Designing a nanobody against the toxin HigB-1

HigB-1 is the toxin of a bacterial toxin-antitoxin pair.

Target sequence: MIGSFKEGETGSLCRFYQYDELSGDIPMMITRQLRRKLSILAAASSERSLFQPRSNNYERLSGVLEGWSSIRINIQWRLIFRWREGVAYDVYLDPHKY

Starting nanobody: QVQLVESGGALVQPGGSLRLSCAASGFTISSKLKRWYRQAPGKEREWVAGMEGFRNTKSYEDSVKGRFTISRDDARNTVYLQMNSLKPEDTAVYYCNVLNSPNYWGQGTQVTVSS

The target's site combines helical residues (Cys14, Tyr17, Gln18, Ala42, Ala43), strand residues (Arg84, Val87, Tyr89) and loops (Met1 through Phe5, Glu9, Ser45, Glu85). Numbering is sequential along each chain, not by an antibody scheme. Every substitution is in the nanobody, and each trial is compared with the template, the best design so far. All structures and changes in binding here come from prediction, not experiment.

Problem 1. What do Phe54Leu and Arg55Asn, both in CDR2, do to binding?

Solution. Predicted affinity decreases sharply, and no reliable pose emerges. In the template, Phe54 nestles among the target's Phe5, Cys14, Tyr17 and their neighbors, while Arg55 forms a salt bridge with target Asp20. Leucine is smaller and asparagine uncharged, so either could be responsible.

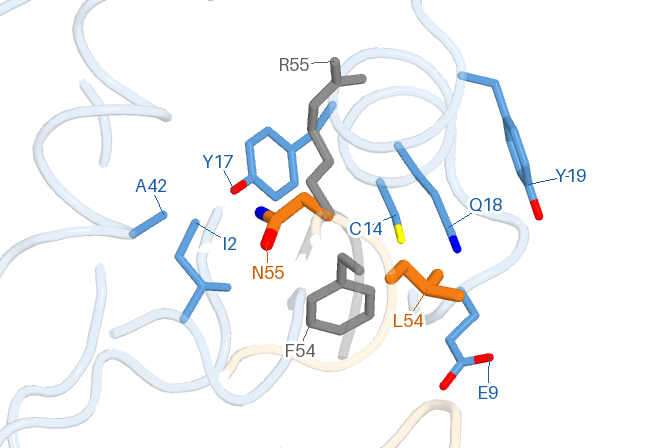
Phe54Leu and Arg55Asn overlaid on the template's pose near target Cys14, Tyr17 and Gln18, with old side chains gray, new ones orange and target residues blue. In every panel, a dashed line is a polar contact in that particular model; only those that persist from model to model count as bonds in the text.

Problem 2. How do Leu33Pro in CDR1, Arg55Gln and Thr57Leu in CDR2 fare?

Solution. The variant is a far poorer predicted binder, with an uncertain pose. Leu33 lies against target Met1 and Val87, and Thr57 hydrogen-bonds to target Tyr17. Proline may distort CDR1, while the other substitutions remove a charge and a hydroxyl.

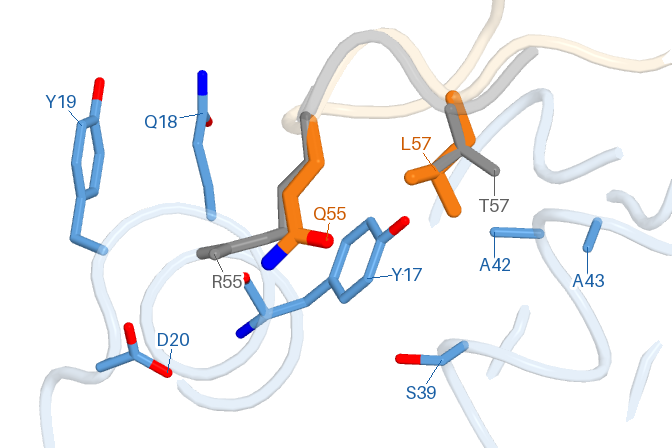
Arg55Gln and Thr57Leu overlaid on the template's pose near target Tyr17, Asp20 and Ala42.

Problem 3. What follows from Arg35Asp in CDR1 with Glu52Arg and Ser59Asn in CDR2?

Solution. The predicted effect is strongly negative, and the complex cannot be placed reliably. Arg35 grazes target Glu85, Glu52 rests on target Tyr17, and Ser59 hydrogen-bonds to the backbone of target Ala43. The charge reversals are plausible culprits, but neither is isolated.

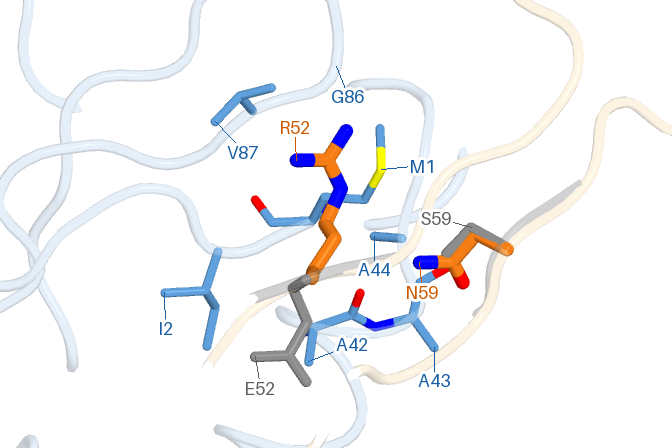
Glu52Arg and Ser59Asn overlaid on the template's pose near target Met1, Ala42 and Ala43.

Problem 4. What about Met51Ala and Arg55Lys in CDR2 with Asn103Asp in CDR3?

Solution. Predicted affinity increases, and this becomes the template. Lys55 keeps a hydrogen bond to the target's Tyr17 backbone and lies along Tyr17 and Gln18. The bridge to target Asp20 disappears, so it seems dispensable. Ala51 only brushes target Met1 and Asp103 has no stable partner, leaving the gain unexplained.

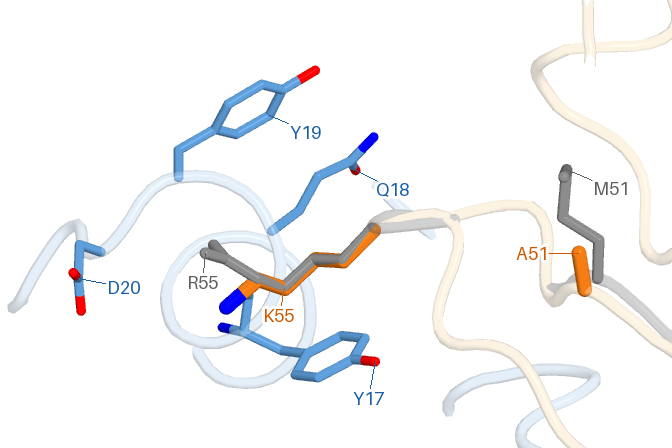
Arg55Lys and Met51Ala with target Tyr17, Gln18 and Asp20.

Problem 5. How does CDR2 respond to Gly53Pro, Phe54Arg, Lys55Arg and Ser59Met?

Solution. Predicted affinity falls steeply, leaving no dependable pose. Arginine is already known to fit at 55. Likelier causes are a charge in Phe54's largely nonpolar pocket, a proline stiffening the loop, or loss of the Ser59 hydroxyl.

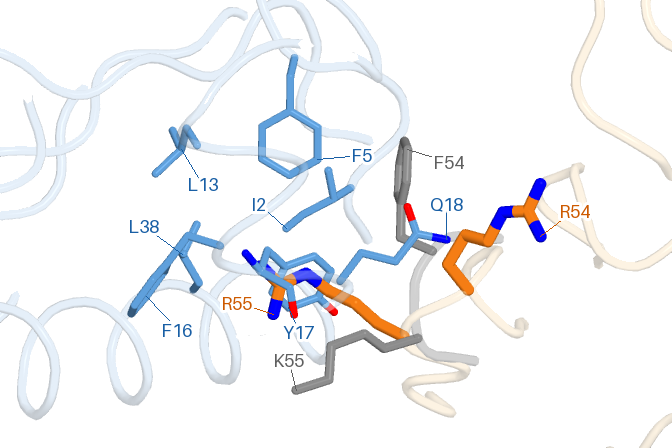
Phe54Arg and Lys55Arg overlaid on the template's pose near target Phe5, Tyr17 and Gln18.

Problem 6. What happens with Leu33Ile and, in CDR3, Leu99Phe?

Solution. This is a much poorer predicted binder. Yet Ile33 adds contact with target Ile2 and Gly3, Phe99 reaches beyond target Tyr89 to Arg84 and Val87, and Asp103 pairs with target Arg84. The nanobody's framework Trp47 loses target Met1, but the contacts do not clearly explain the drop.

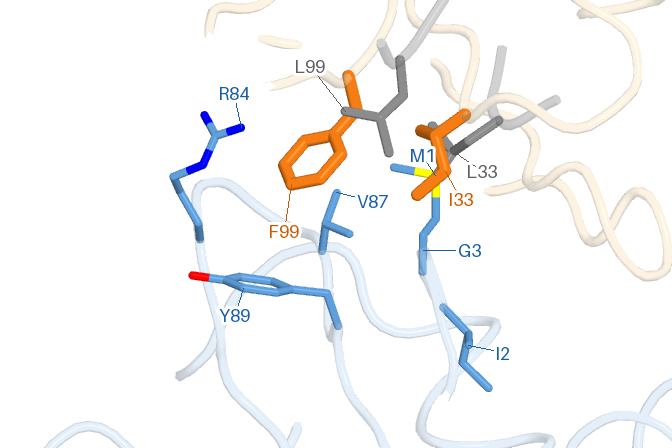
Leu33Ile and Leu99Phe with target Met1, Arg84, Val87 and Tyr89.

Problem 7. What is the effect of Ser31Asn in CDR1, Gly53Ala, Asn56Gly and Leu99Tyr?

Solution. The predicted effect is positive, and all four enter the template. Previously idle positions engage: Asn31 hydrogen-bonds to target Glu9 and Gln18, and Ala53 touches target Gly3 and makes a backbone hydrogen bond with target Ile2. Tyr99 keeps contact with target Tyr89, Gly56 stays unengaged, and Lys55 loses its hydrogen bond. The new polar pairings may help, though no substitution can be credited alone.

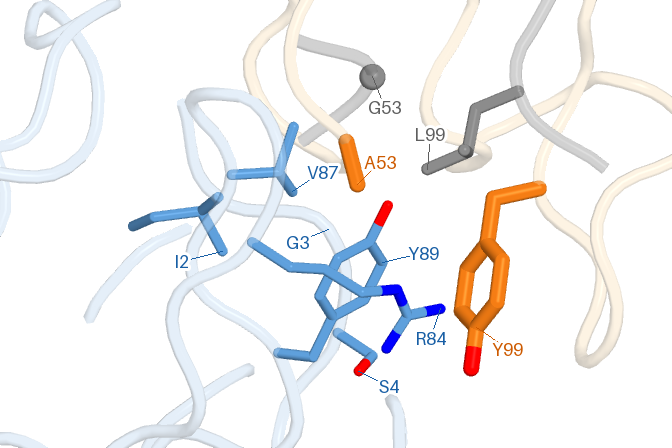
Leu99Tyr and Gly53Ala with target Ile2, Gly3 and Tyr89.

Problem 8. How do Arg35Lys and Phe54Leu perform?

Solution. Predicted affinity decreases greatly, and the pose is in doubt. Arg35 now touches target Val87 and hydrogen-bonds to target Tyr89, which lysine may not reproduce. Leucine again removes the ring from the pocket beside target Phe5 and Tyr17.

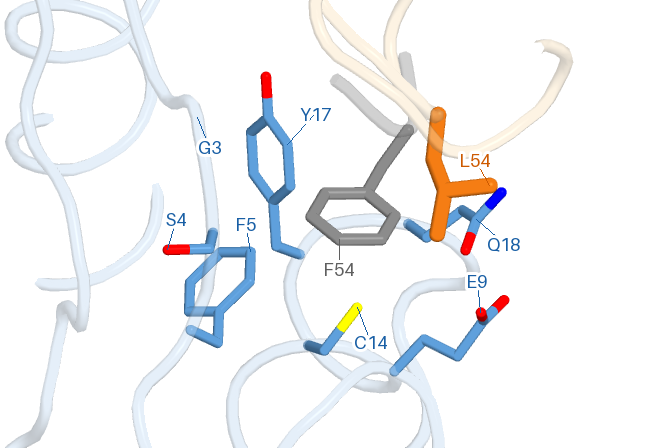
Phe54Leu overlaid on the template's pose near target Phe5, Cys14 and Tyr17.

Problem 9. What results from Gly50Ala in CDR2, Phe54Leu, Ser59Arg and Tyr99Gly?

Solution. The result is a far poorer predicted binder without a trustworthy pose. Positions 50 and 59 gain bulk beside target Met1, and glycine leaves no side chain to meet target Tyr89. Phe54Leu recurs, making it a suspect, though never a lone one.

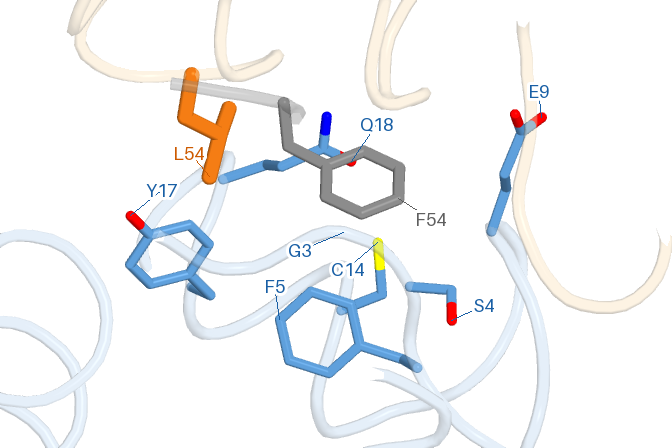
Phe54Leu with target Phe5, Glu9, Cys14 and Tyr17.

Problem 10. What do Ser30Arg in CDR1 and Thr57Ile do?

Solution. The variant is a better predicted binder and becomes the template. Like threonine, Ile57 sits against target Ala42 and Ala43, whose methyl groups plausibly suit a more hydrophobic partner. Phe54 gains contact with target Ser4. Position 30 has no lasting contact before or after, so its share is unclear.

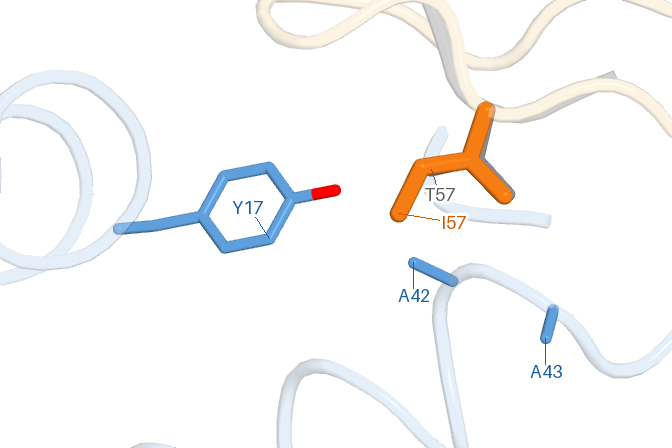
Thr57Ile with target Tyr17, Ala42 and Ala43.

Problem 11. How does the design take Leu33Asp and Arg35Tyr?

Solution. Predicted affinity drops heavily, with no convincing pose. Leu33 covers target Met1, Gly3, Val87 and Tyr89, a mostly nonpolar patch where burying aspartate is probably costly. Tyrosine at 35 may also fit badly against target Val87.

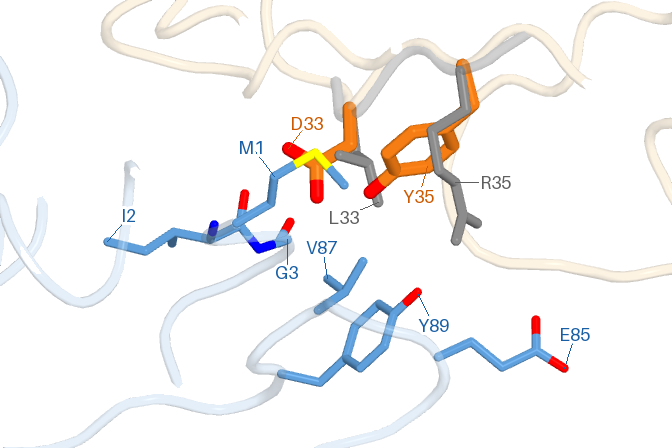
Leu33Asp and Arg35Tyr overlaid on the template's pose near target Met1, Val87 and Tyr89.

Problem 12. What comes of Arg35Tyr, Glu52Lys, Lys55Gln and Asp103Glu?

Solution. The predicted effect is large and negative, and the pose is unresolved. In the template, Glu52 hydrogen-bonds to target Tyr17 and Asp103 forms a salt bridge with target Arg84. Lysine cannot accept that hydrogen bond, and glutamate's extra length may shift the bridge, but the other substitutions could matter equally.

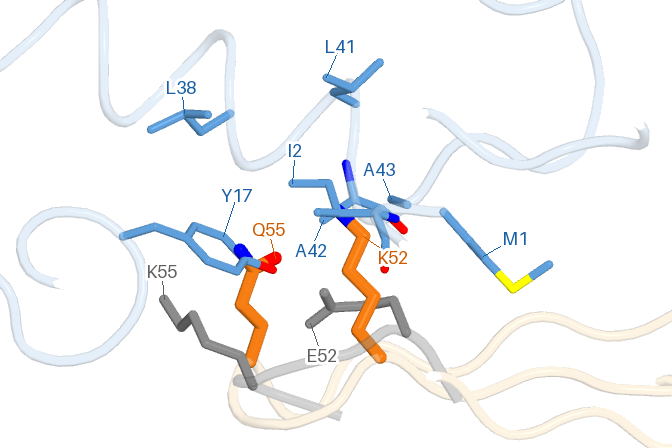
Glu52Lys and Lys55Gln overlaid on the template's pose near target Met1, Tyr17 and Ala42.

Problem 13. How do Gly50Tyr, Phe54Tyr and Tyr99Leu compare?

Solution. Predicted affinity decreases substantially. Tyr54 keeps most pocket contacts, trading target Glu9 for Ile2, and Leu99 still meets target Tyr89. Tyr50 presses on target Met1 and hydrogen-bonds to the target's Ala42 backbone, while the nanobody's Trp47 loses target Met1 and Ser45. Crowding by the new ring at 50 is one possible cause.

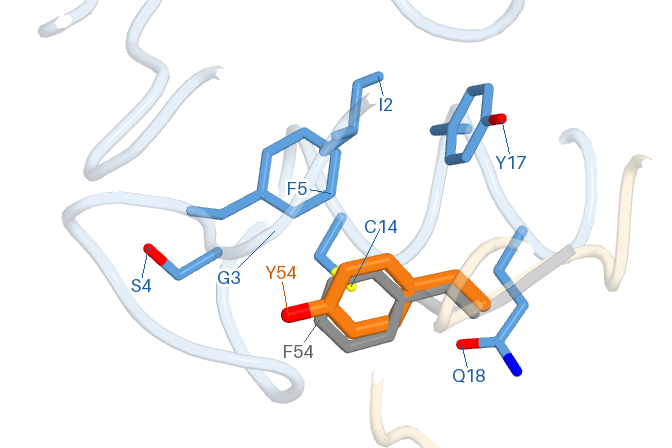
Phe54Tyr with target Ile2, Phe5, Cys14 and Tyr17.

Problem 14. What about Asn31Asp, Ala53Thr, Phe54Tyr and Ser59Asp?

Solution. This is a much poorer predicted binder, and its placement is uncertain. Aspartate at 31 may be repelled by target Glu9, to which asparagine hydrogen-bonds. The others enlarge side chains near target Gly3, Phe5 and Ala43, perhaps overfilling the interface.

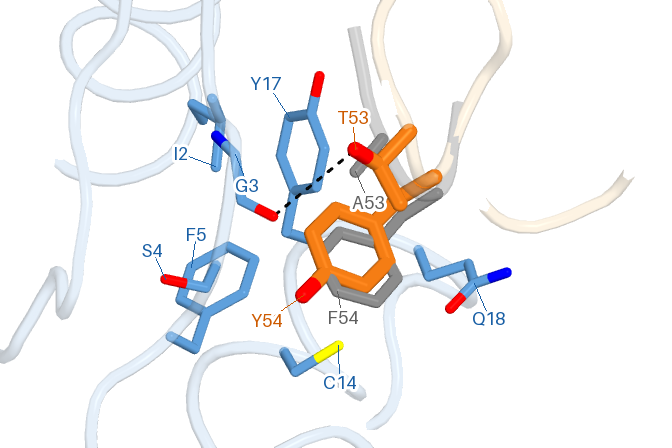
Phe54Tyr and Ala53Thr with target Ile2, Gly3, Phe5 and Tyr17.

Problem 15. What do Arg35Glu, Ala53Asn and Tyr99His bring?

Solution. The predicted effect is strongly negative. Glu35 hydrogen-bonds to target Tyr89, and His99 still touches that ring. However, Asn53 lacks alanine's backbone bond to target Ile2, and Asn31 loses target Glu9 and Gln18, suggesting that the loops sit differently.

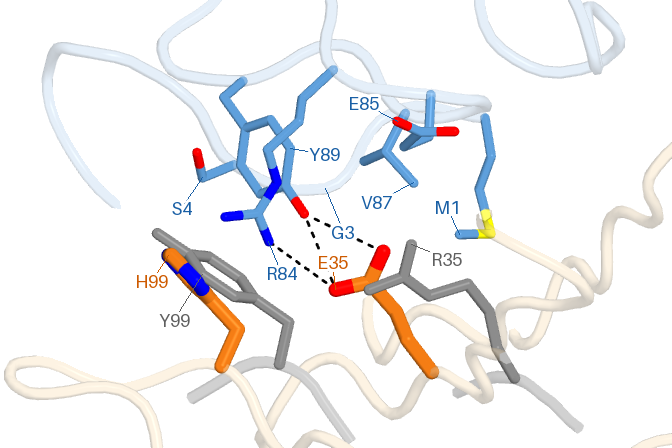
Arg35Glu and Tyr99His with target Glu85, Val87 and Tyr89.

Problem 16. How do Ser59Gly and Tyr99Asn fare?

Solution. Predicted affinity decreases sharply. Position 59 lets go of target Met1 and Ala43, position 99 leaves target Tyr89, and Asp103 loses its bridge to target Arg84. Both new side chains are probably too small to reach their partners.

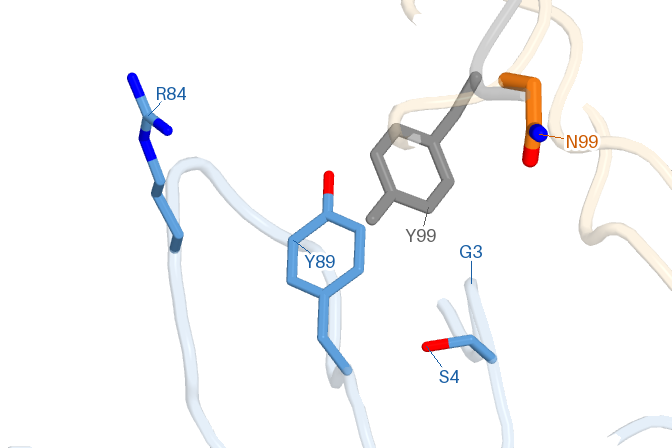
Tyr99Asn with target Arg84 and Tyr89.

The best design comes from trial 10, a far better predicted binder than the start, with a confidently modelled interface. It carries Ser30Arg, Ser31Asn, Met51Ala, Gly53Ala, Arg55Lys, Asn56Gly, Thr57Ile, Leu99Tyr and Asn103Asp.

Final nanobody: QVQLVESGGALVQPGGSLRLSCAASGFTIRNKLKRWYRQAPGKEREWVAGAEAFKGIKSYEDSVKGRFTISRDDARNTVYLQMNSLKPEDTAVYYCNVYNSPDYWGQGTQVTVSS

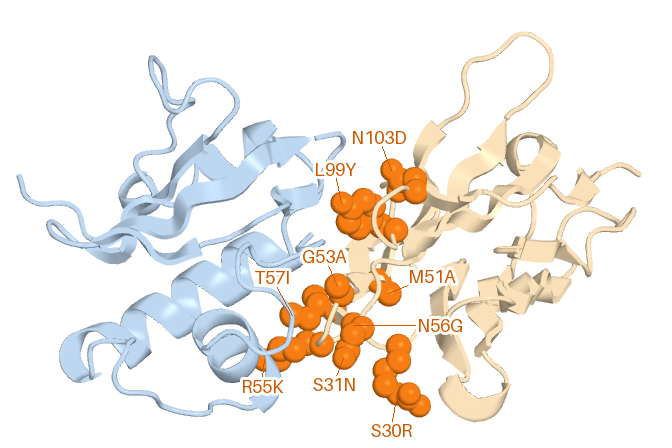
The final complex, with the target pale blue, the nanobody pale orange and side chains that differ from the start as orange spheres.

Because substitutions always come in groups, each preference is an inference. The predictions favor a CDR2-centered interface, with Phe54 among target Phe5, Cys14 and Tyr17, a small Ala53 by target Gly3, an acidic Glu52 and a long Lys55 at target Tyr17, a hydrophobic Ile57 on target Ala42 and Ala43, and a compact Ser59 at the target's Ala43 backbone. Around it, they favor a neutral Asn31 at target Glu9 and Gln18, Leu33 and Arg35 on target Val87, Trp47 on target Met1, Tyr99 on target Tyr89, and Asp103 opposite target Arg84. They disfavor replacing Phe54, Leu33, Arg35 or Ser59, putting positive charge at 52, adding bulk at 50 or 53, and cutting back the side chain at 99.